Mutating a nanobody against a Myroides PaaI family thioesterase

The target is a PaaI family thioesterase from Myroides: MSSRVVSVEKGQVVFELKGEEFHYNLIGSLHGGIISTVLDSAIGCSLLSTLEIGESFTSLDLKVNFLRRITADTPPLTTKTKIIHKGRTTAYLECELLDAEGKLYAHAVSNCMIFR

The starting nanobody, numbered sequentially along its chain, is: QVKLEESGGGLVQAGRSLRLSCAASEHTVIILSMGWFRQAPGKERESVAVIFLGSGTTSYADSVKGRFTISRDNAKKTLYLQMNSLKPEDTAVYYCAARLLSMGSADSWGQGTQVTVSS

This is the structural model for those sequences.
Amino acid sequence: MSSRVVSVEKGQVVFELKGEEFHYNLIGSLHGGIISTVLDSAIGCSLLSTLEIGESFTSLDLKVNFLRRITADTPPLTTKTKIIHKGRTTAYLECELLDAEGKLYAHAVSNCMIFR
Amino acid sequence: QVKLEESGGGLVQAGRSLRLSCAASEHTVIILSMGWFRQAPGKERESVAVIFLGSGTTSYADSVKGRFTISRDNAKKTLYLQMNSLKPEDTAVYYCAARLLSMGSADSWGQGTQVTVSS
């Protein structure tokens, strides 16, 4: 995977996505599945960082909006995750994929279930 | 994956101190947090102290707050638990655990080290 974790905080695990040596579609844009995987990872890891060791979770859904084309020339992008709601058994999160100037390339939301 | 090895347990008199160590094996996986857990005979395993490796933020069980200190030496990849003012109720098997960057279930556990506090 051409992504890496660049910071870890409780409730915020930041991934960096570099638009190089990726699988691109026929028009030179990054495949949506790759973008979706990065956003899902950032959401999942961010939620996981708020859970106690021994607790787990599963995603119930993931909706991704692809808002700006990502090409090999796109500067590195980072994730920004927000926990919109976290209860005892459920959580709802969003994640943005941004450049250094704050331009939004993709957005995702996900409902998750927490197990004890 | 990550192998965890605890050391430093033993028999100690109440009021004294012990320092537990947990060495993590060489690994390429990212660890989100590490912690110490304990289980006394006939009791459920409970969290004692947790440290988040990115921020260094720590969390403690109320029963140990002010007496125990969790820390990590990032260069040696070693987790410590400094246990001061030990009480008989601290008697338990102490486990080192790590939460790994992985989707789903992502915890690694050590084999445990016995701590016995005599009155």

All structures and outcomes here are computed rather than measured, with each mutation judged by how a structure prediction model scores the interface.

The first candidate changes L to N at position 101, in the nanobody's CDR3 loop, and is predicted to impair binding. The leucine rests against target C45, whereas the asparagine variant cannot be placed reliably on the target. A polar amide is probably a poor substitute at this nonpolar contact. The starting design remains the template, the best design so far and the one on which the next candidate is built.

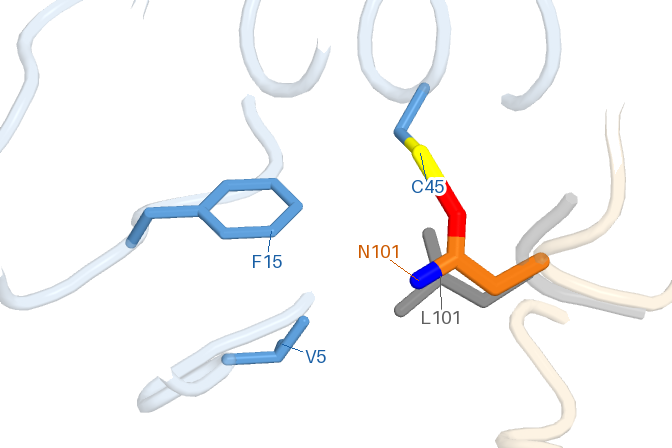
L to N at position 101 near target V5, F15 and C45, with the old side chain in gray, the new one in orange and target residues in blue. These views use one predicted model apiece and draw its polar contacts as dashes; a bond that most other predictions lack is treated as absent in the text.

The next candidate combines V to I at position 50, in CDR2, with R to T at position 99, in CDR3. Predicted binding is greatly reduced. Binder V50 only grazes target E52, but R99 lies against target L48 and I53 and hydrogen-bonds to the backbone of E52 and E55. Threonine is probably too short to make those bonds, although the variant's position is uncertain and the two mutations cannot be judged separately.

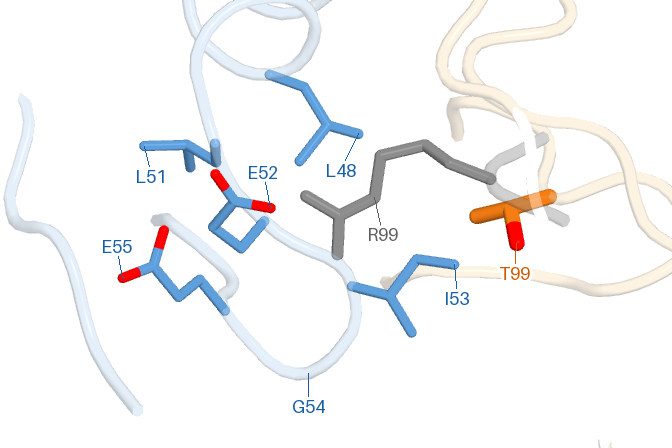
R to T at position 99, with target L48 and L51 through E55.

Changing S to V at position 33, in CDR1, underperforms in silico. The serine makes only slight contact with target I53. A branched, nonpolar side chain may fit badly here, but the model gives no dependable complex in which to check that.

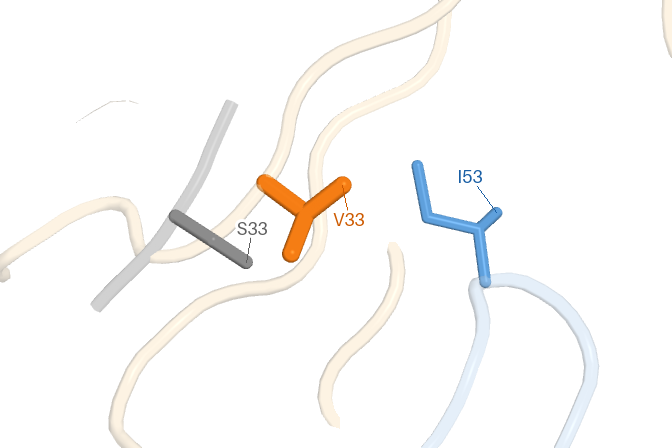
S to V at position 33, with target I53.

With S to M at position 55, in CDR2, the candidate is inferior by the score. The serine sits at the fringe of the interface, brushing target V8 and E9. Methionine offers more nonpolar surface, yet the variant has no well-defined placement, and the contacts do not explain the loss.

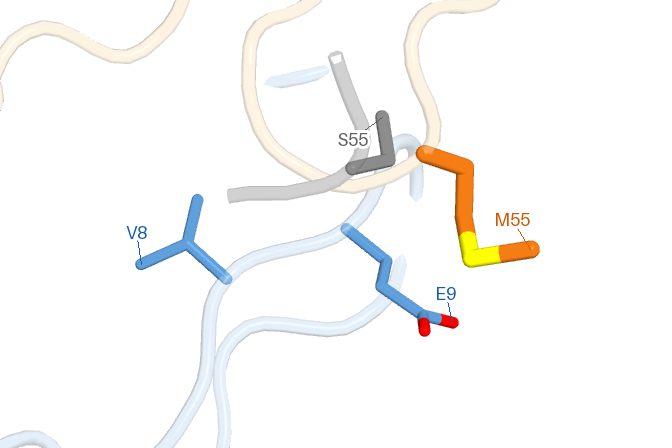
S to M at position 55, with target V8 and E9.

Back in CDR3, L to Y at position 101 is predicted to impair binding. Leucine's contact with target C45 gives way to an uncertain arrangement of the two proteins. The rigid, hydroxyl-bearing ring may be too bulky or too polar for the space that leucine fills.

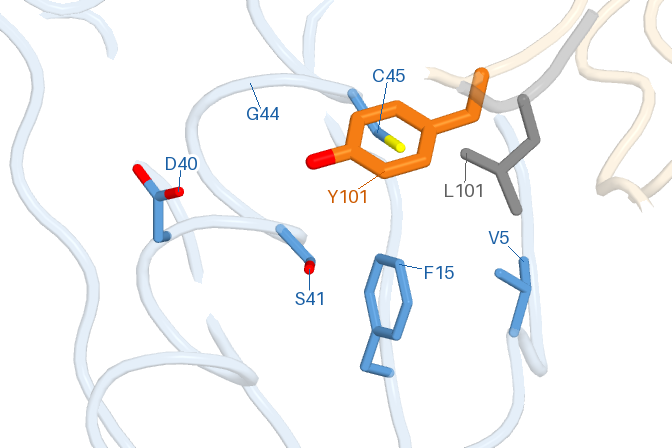
L to Y at position 101, with target V5, F15, D40, S41, G44 and C45.

Pairing G to L at position 35, in CDR1, with S to G at position 102, in CDR3, reduces predicted binding. Both original residues are marginal to the interface, G35 near target I53 and S102 near target L48. Leucine could crowd its neighbors and glycine could loosen the loop, but without a trustworthy structure either explanation is a guess.

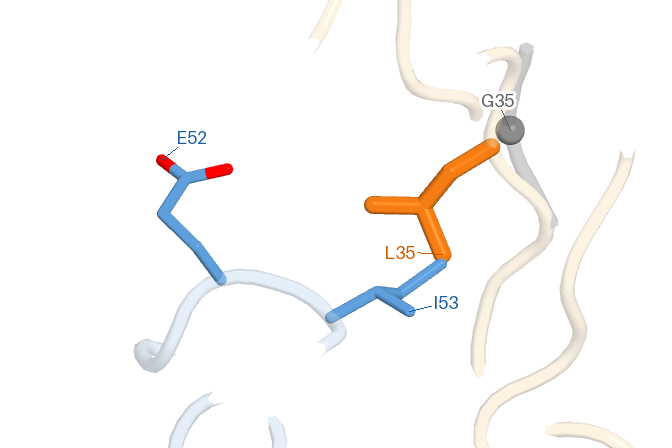
G to L at position 35, overlaid on the template's pose, with target E52 and I53.

A candidate with R to Q at position 99 underperforms in silico. It gives no reliable complex to compare with arginine's packing against target L48 and I53 and its bonds to the E52 and E55 backbone. Glutamine can donate hydrogen bonds but is shorter and neutral, which suggests that reach, positive charge or both matter here.

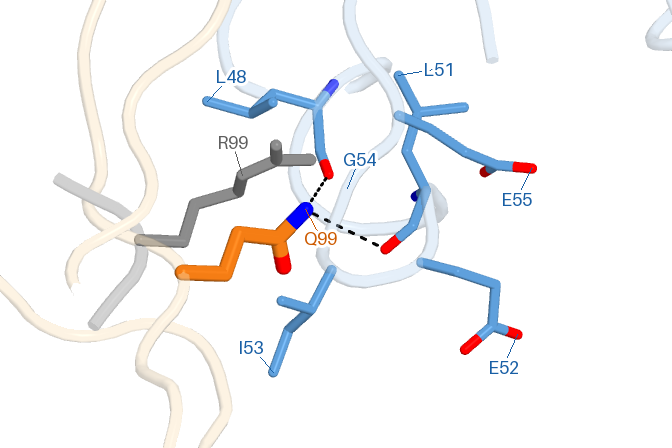
R to Q at position 99, with target L48 and L51 through E55.

Predicted binding is reduced by L to W at position 101. Again the model cannot settle on an arrangement to replace the one with leucine against target C45. Tryptophan is largely nonpolar, so hydrophobicity alone seems insufficient, and size and shape probably count too.

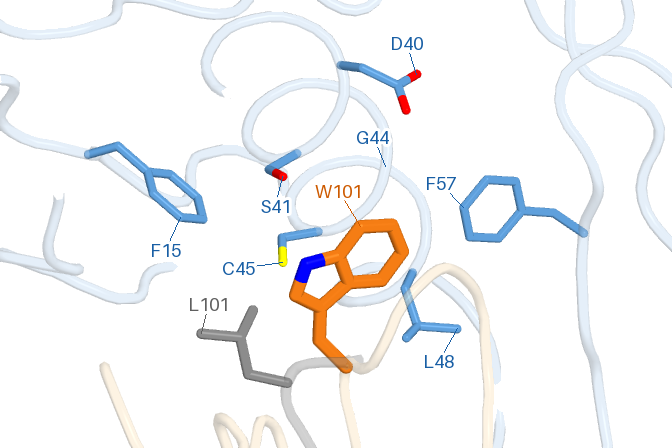
L to W at position 101, with target F15, D40, S41, G44, C45, L48 and F57.

Changing R to K at position 99 is predicted to improve binding greatly. Lysine keeps the contacts with target L48 and I53 and the hydrogen bonds to the backbone of E52 and E55, and it adds packing against L51 and E52. Elsewhere, binder L101 gains target V13, while binder F52 loses target K10. Lysine retains the positive charge that suits backbone carbonyls, and its compact tip may nestle into this target loop better than arginine's broad, flat one. This candidate becomes the template.

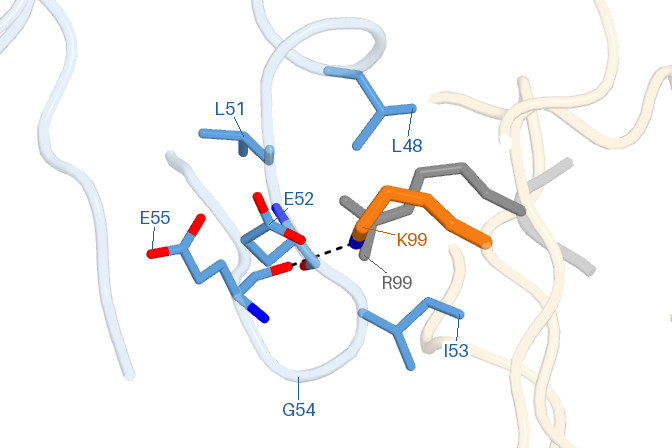
R to K at position 99, with target L48 and L51 through E55.

Two CDR3 mutations come next, L to F at position 100 and L to I at position 101, and the pair is inferior by the score. Phenylalanine skims target L48 just as leucine did. Isoleucine keeps target V5 and C45 but loses V13, while binder K99 stops packing against target E52 and binder M103 against target G44. The loop appears to sit less snugly, though either mutation could be responsible.

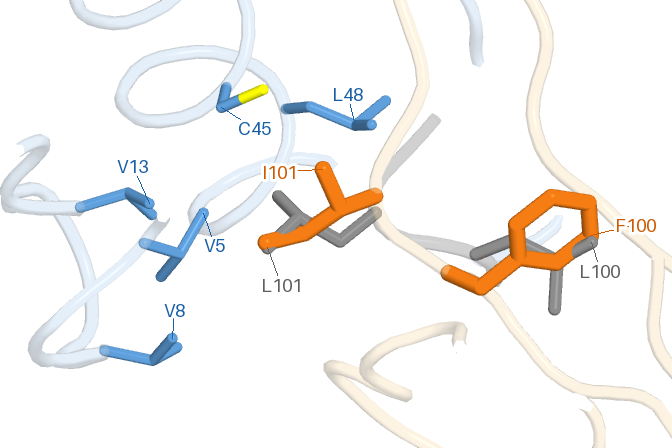
L to F at position 100 and L to I at position 101, with target V5, V8, V13, C45 and L48.

In CDR2, G to V at position 54 outperforms the template in silico. Glycine has no consistent contact with the target, whereas valine reaches V8 on a target strand. The gain plausibly comes from bringing two small hydrophobic side chains together. The template now carries both V54 and K99.

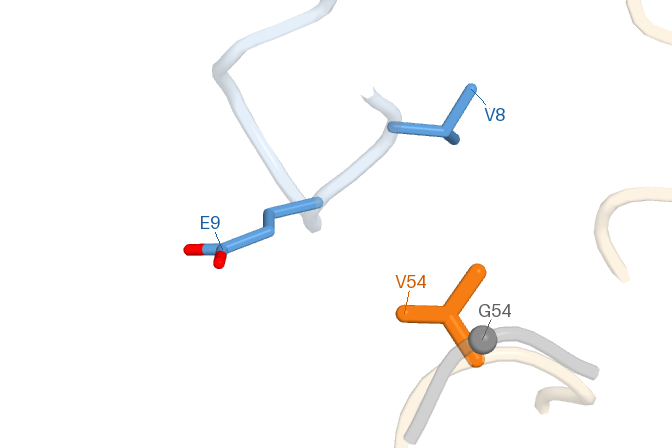
G to V at position 54, with target V8 and E9.

Made alone on this template, L to I at position 101 sharply reduces predicted binding. Isoleucine keeps target V13 and C45 and even adds V8, but binder M103 loses its contacts with target G44, C45 and F57. Isoleucine branches closer to the backbone than leucine does, which may shift the rest of CDR3. A mutation can look harmless at its own position while costing contacts two residues away.

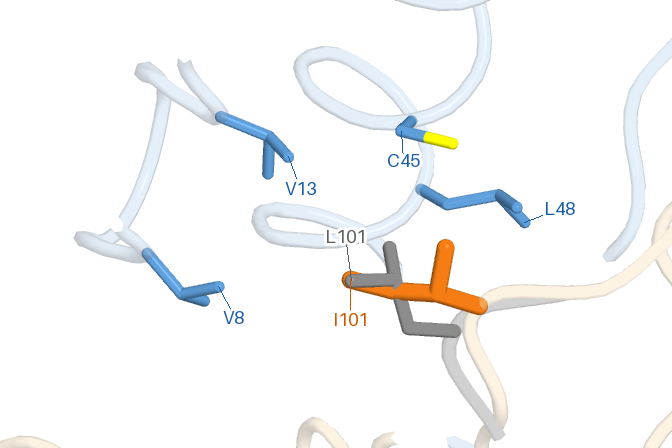
L to I at position 101, with target V8, V13, C45 and L48.

The following candidate has K to R at position 99 and M to P at position 103, and it is far inferior by the score. Arginine keeps target I53 and the backbone hydrogen bonds, but packs against L48 in place of L51 and E52. Proline makes no lasting contact, where methionine had met target G44, C45 and F57. Both sites change, so this candidate cannot show which mutation costs more.

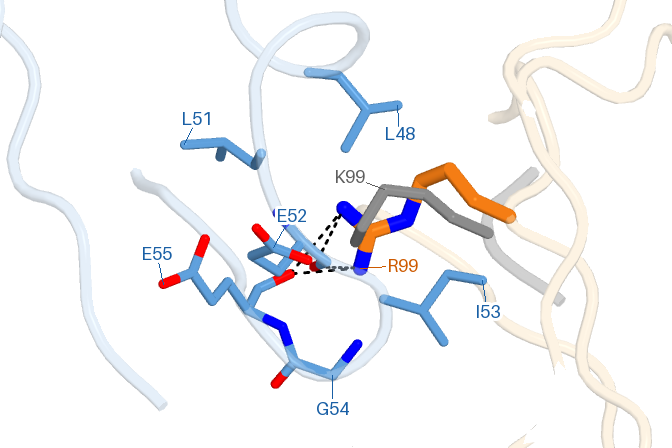
K to R at position 99, with target L48 and L51 through E55.

Combining S to F at position 33 with M to L at position 103 is predicted to impair binding severely. Phenylalanine settles against target I53, and binder L32 gains target V8. However, L103 holds none of methionine's contacts with target G44, C45 and F57, and binder K99 no longer packs against target L51 and E52. The gains in CDR1 apparently do not offset the losses in CDR3, which cannot be assigned to one mutation.

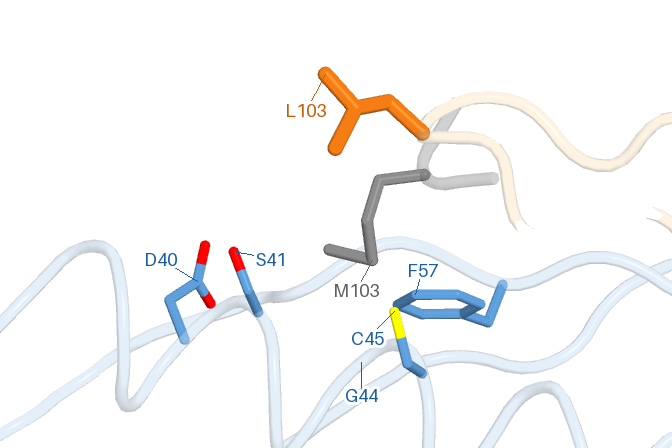
M to L at position 103, with target D40, S41, G44, C45 and F57.

With I to L at position 30, in CDR1, and S to R at position 102, predicted binding is essentially unchanged. Position 30 goes from grazing target V5 and V8 to grazing only V8, and arginine touches target L48 as lightly as serine did. Binder K99 picks up target L48 and binder M103 picks up target D40, with no evident net benefit. Both mutated positions seem peripheral, and neither mutation is kept.

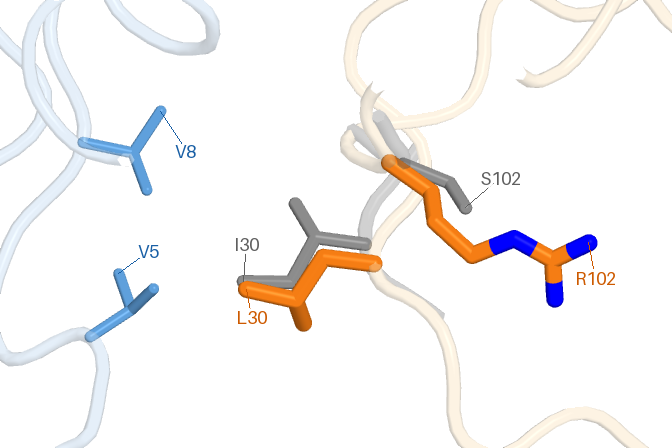
I to L at position 30 and S to R at position 102, with target V5 and V8.

Another candidate joins S to M at position 102 with M to P at position 103, and it is superior by the score. M102 makes the same faint contact with target L48 as serine. This time P103 holds target G44, C45 and F57 and adds L48. Its ring may stiffen the loop while presenting a compact nonpolar face to the target helix, but M102 could also help to shape the loop, so the credit belongs to the pair. Both enter the template.

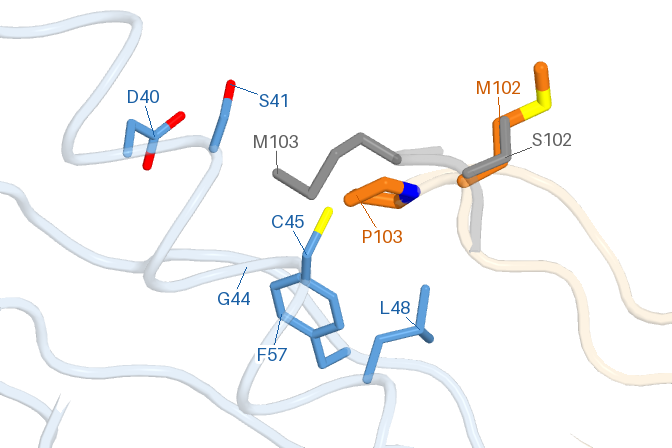
S to M at position 102 and M to P at position 103, with target D40, S41, G44, C45, L48 and F57.

On its own, K to R at position 99 underperforms this template in silico by a wide margin. Arginine adds a hydrogen bond to the backbone of target L51, yet again trades packing against L51 and E52 for L48. Binder I30 gains target V5, but binder P103 loses target C45, L48 and F57. Position 99 therefore seems to govern how the rest of CDR3 lies. That may be why proline made no steady contact when paired with arginine earlier, although position 102 also differed there. Lysine stays.

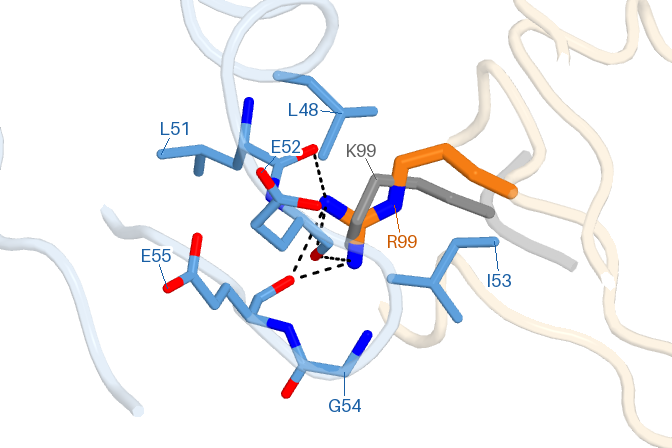
K to R at position 99, with target L48 and L51 through E55.

The best design overall carries G to V at position 54, R to K at position 99, S to M at position 102 and M to P at position 103. Its interface is modelled with confidence, and its predicted binding is much better than that of the starting nanobody.

Its sequence is: QVKLEESGGGLVQAGRSLRLSCAASEHTVIILSMGWFRQAPGKERESVAVIFLVSGTTSYADSVKGRFTISRDNAKKTLYLQMNSLKPEDTAVYYCAAKLLMPGSADSWGQGTQVTVSS

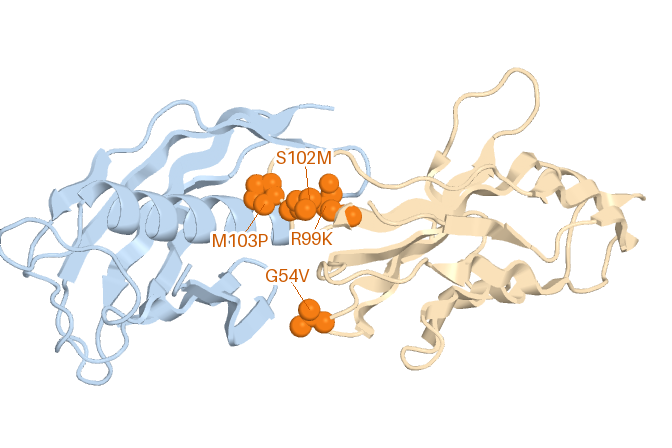
The whole final complex, with the target in pale blue, the binder in pale orange and the side chains that differ from the start as orange spheres.

Against this target, the predictions favor a mostly nonpolar interface led by CDR3, with hydrogen bonds to the backbone of the target loop from L51 to E55. That loop is best served by lysine at binder position 99, ahead of the broader arginine and the shorter, neutral glutamine. Binder F37, A97, D107 and W109 surround target I53, D107 bonds to the backbone of target G54, and binder L32 meets target L48 and S49. These residues were never mutated, so their value is inferred from contacts alone.

Against target V13 and C45, the predictions favor leucine at binder position 101 over asparagine, tyrosine, tryptophan and isoleucine. The target patch of G44, C45, L48 and F57 suits proline at binder position 103 when K99 and M102 accompany it, and methionine at 103 covers much of the same patch. At binder position 54, a small hydrophobic side chain such as valine adds a useful contact with target V8. Adding bulk at binder positions 33 and 55 is disfavored. Above all, the predictions argue against mutations that pull binder position 103 off its patch or loosen the packing of K99, even when they add contacts elsewhere.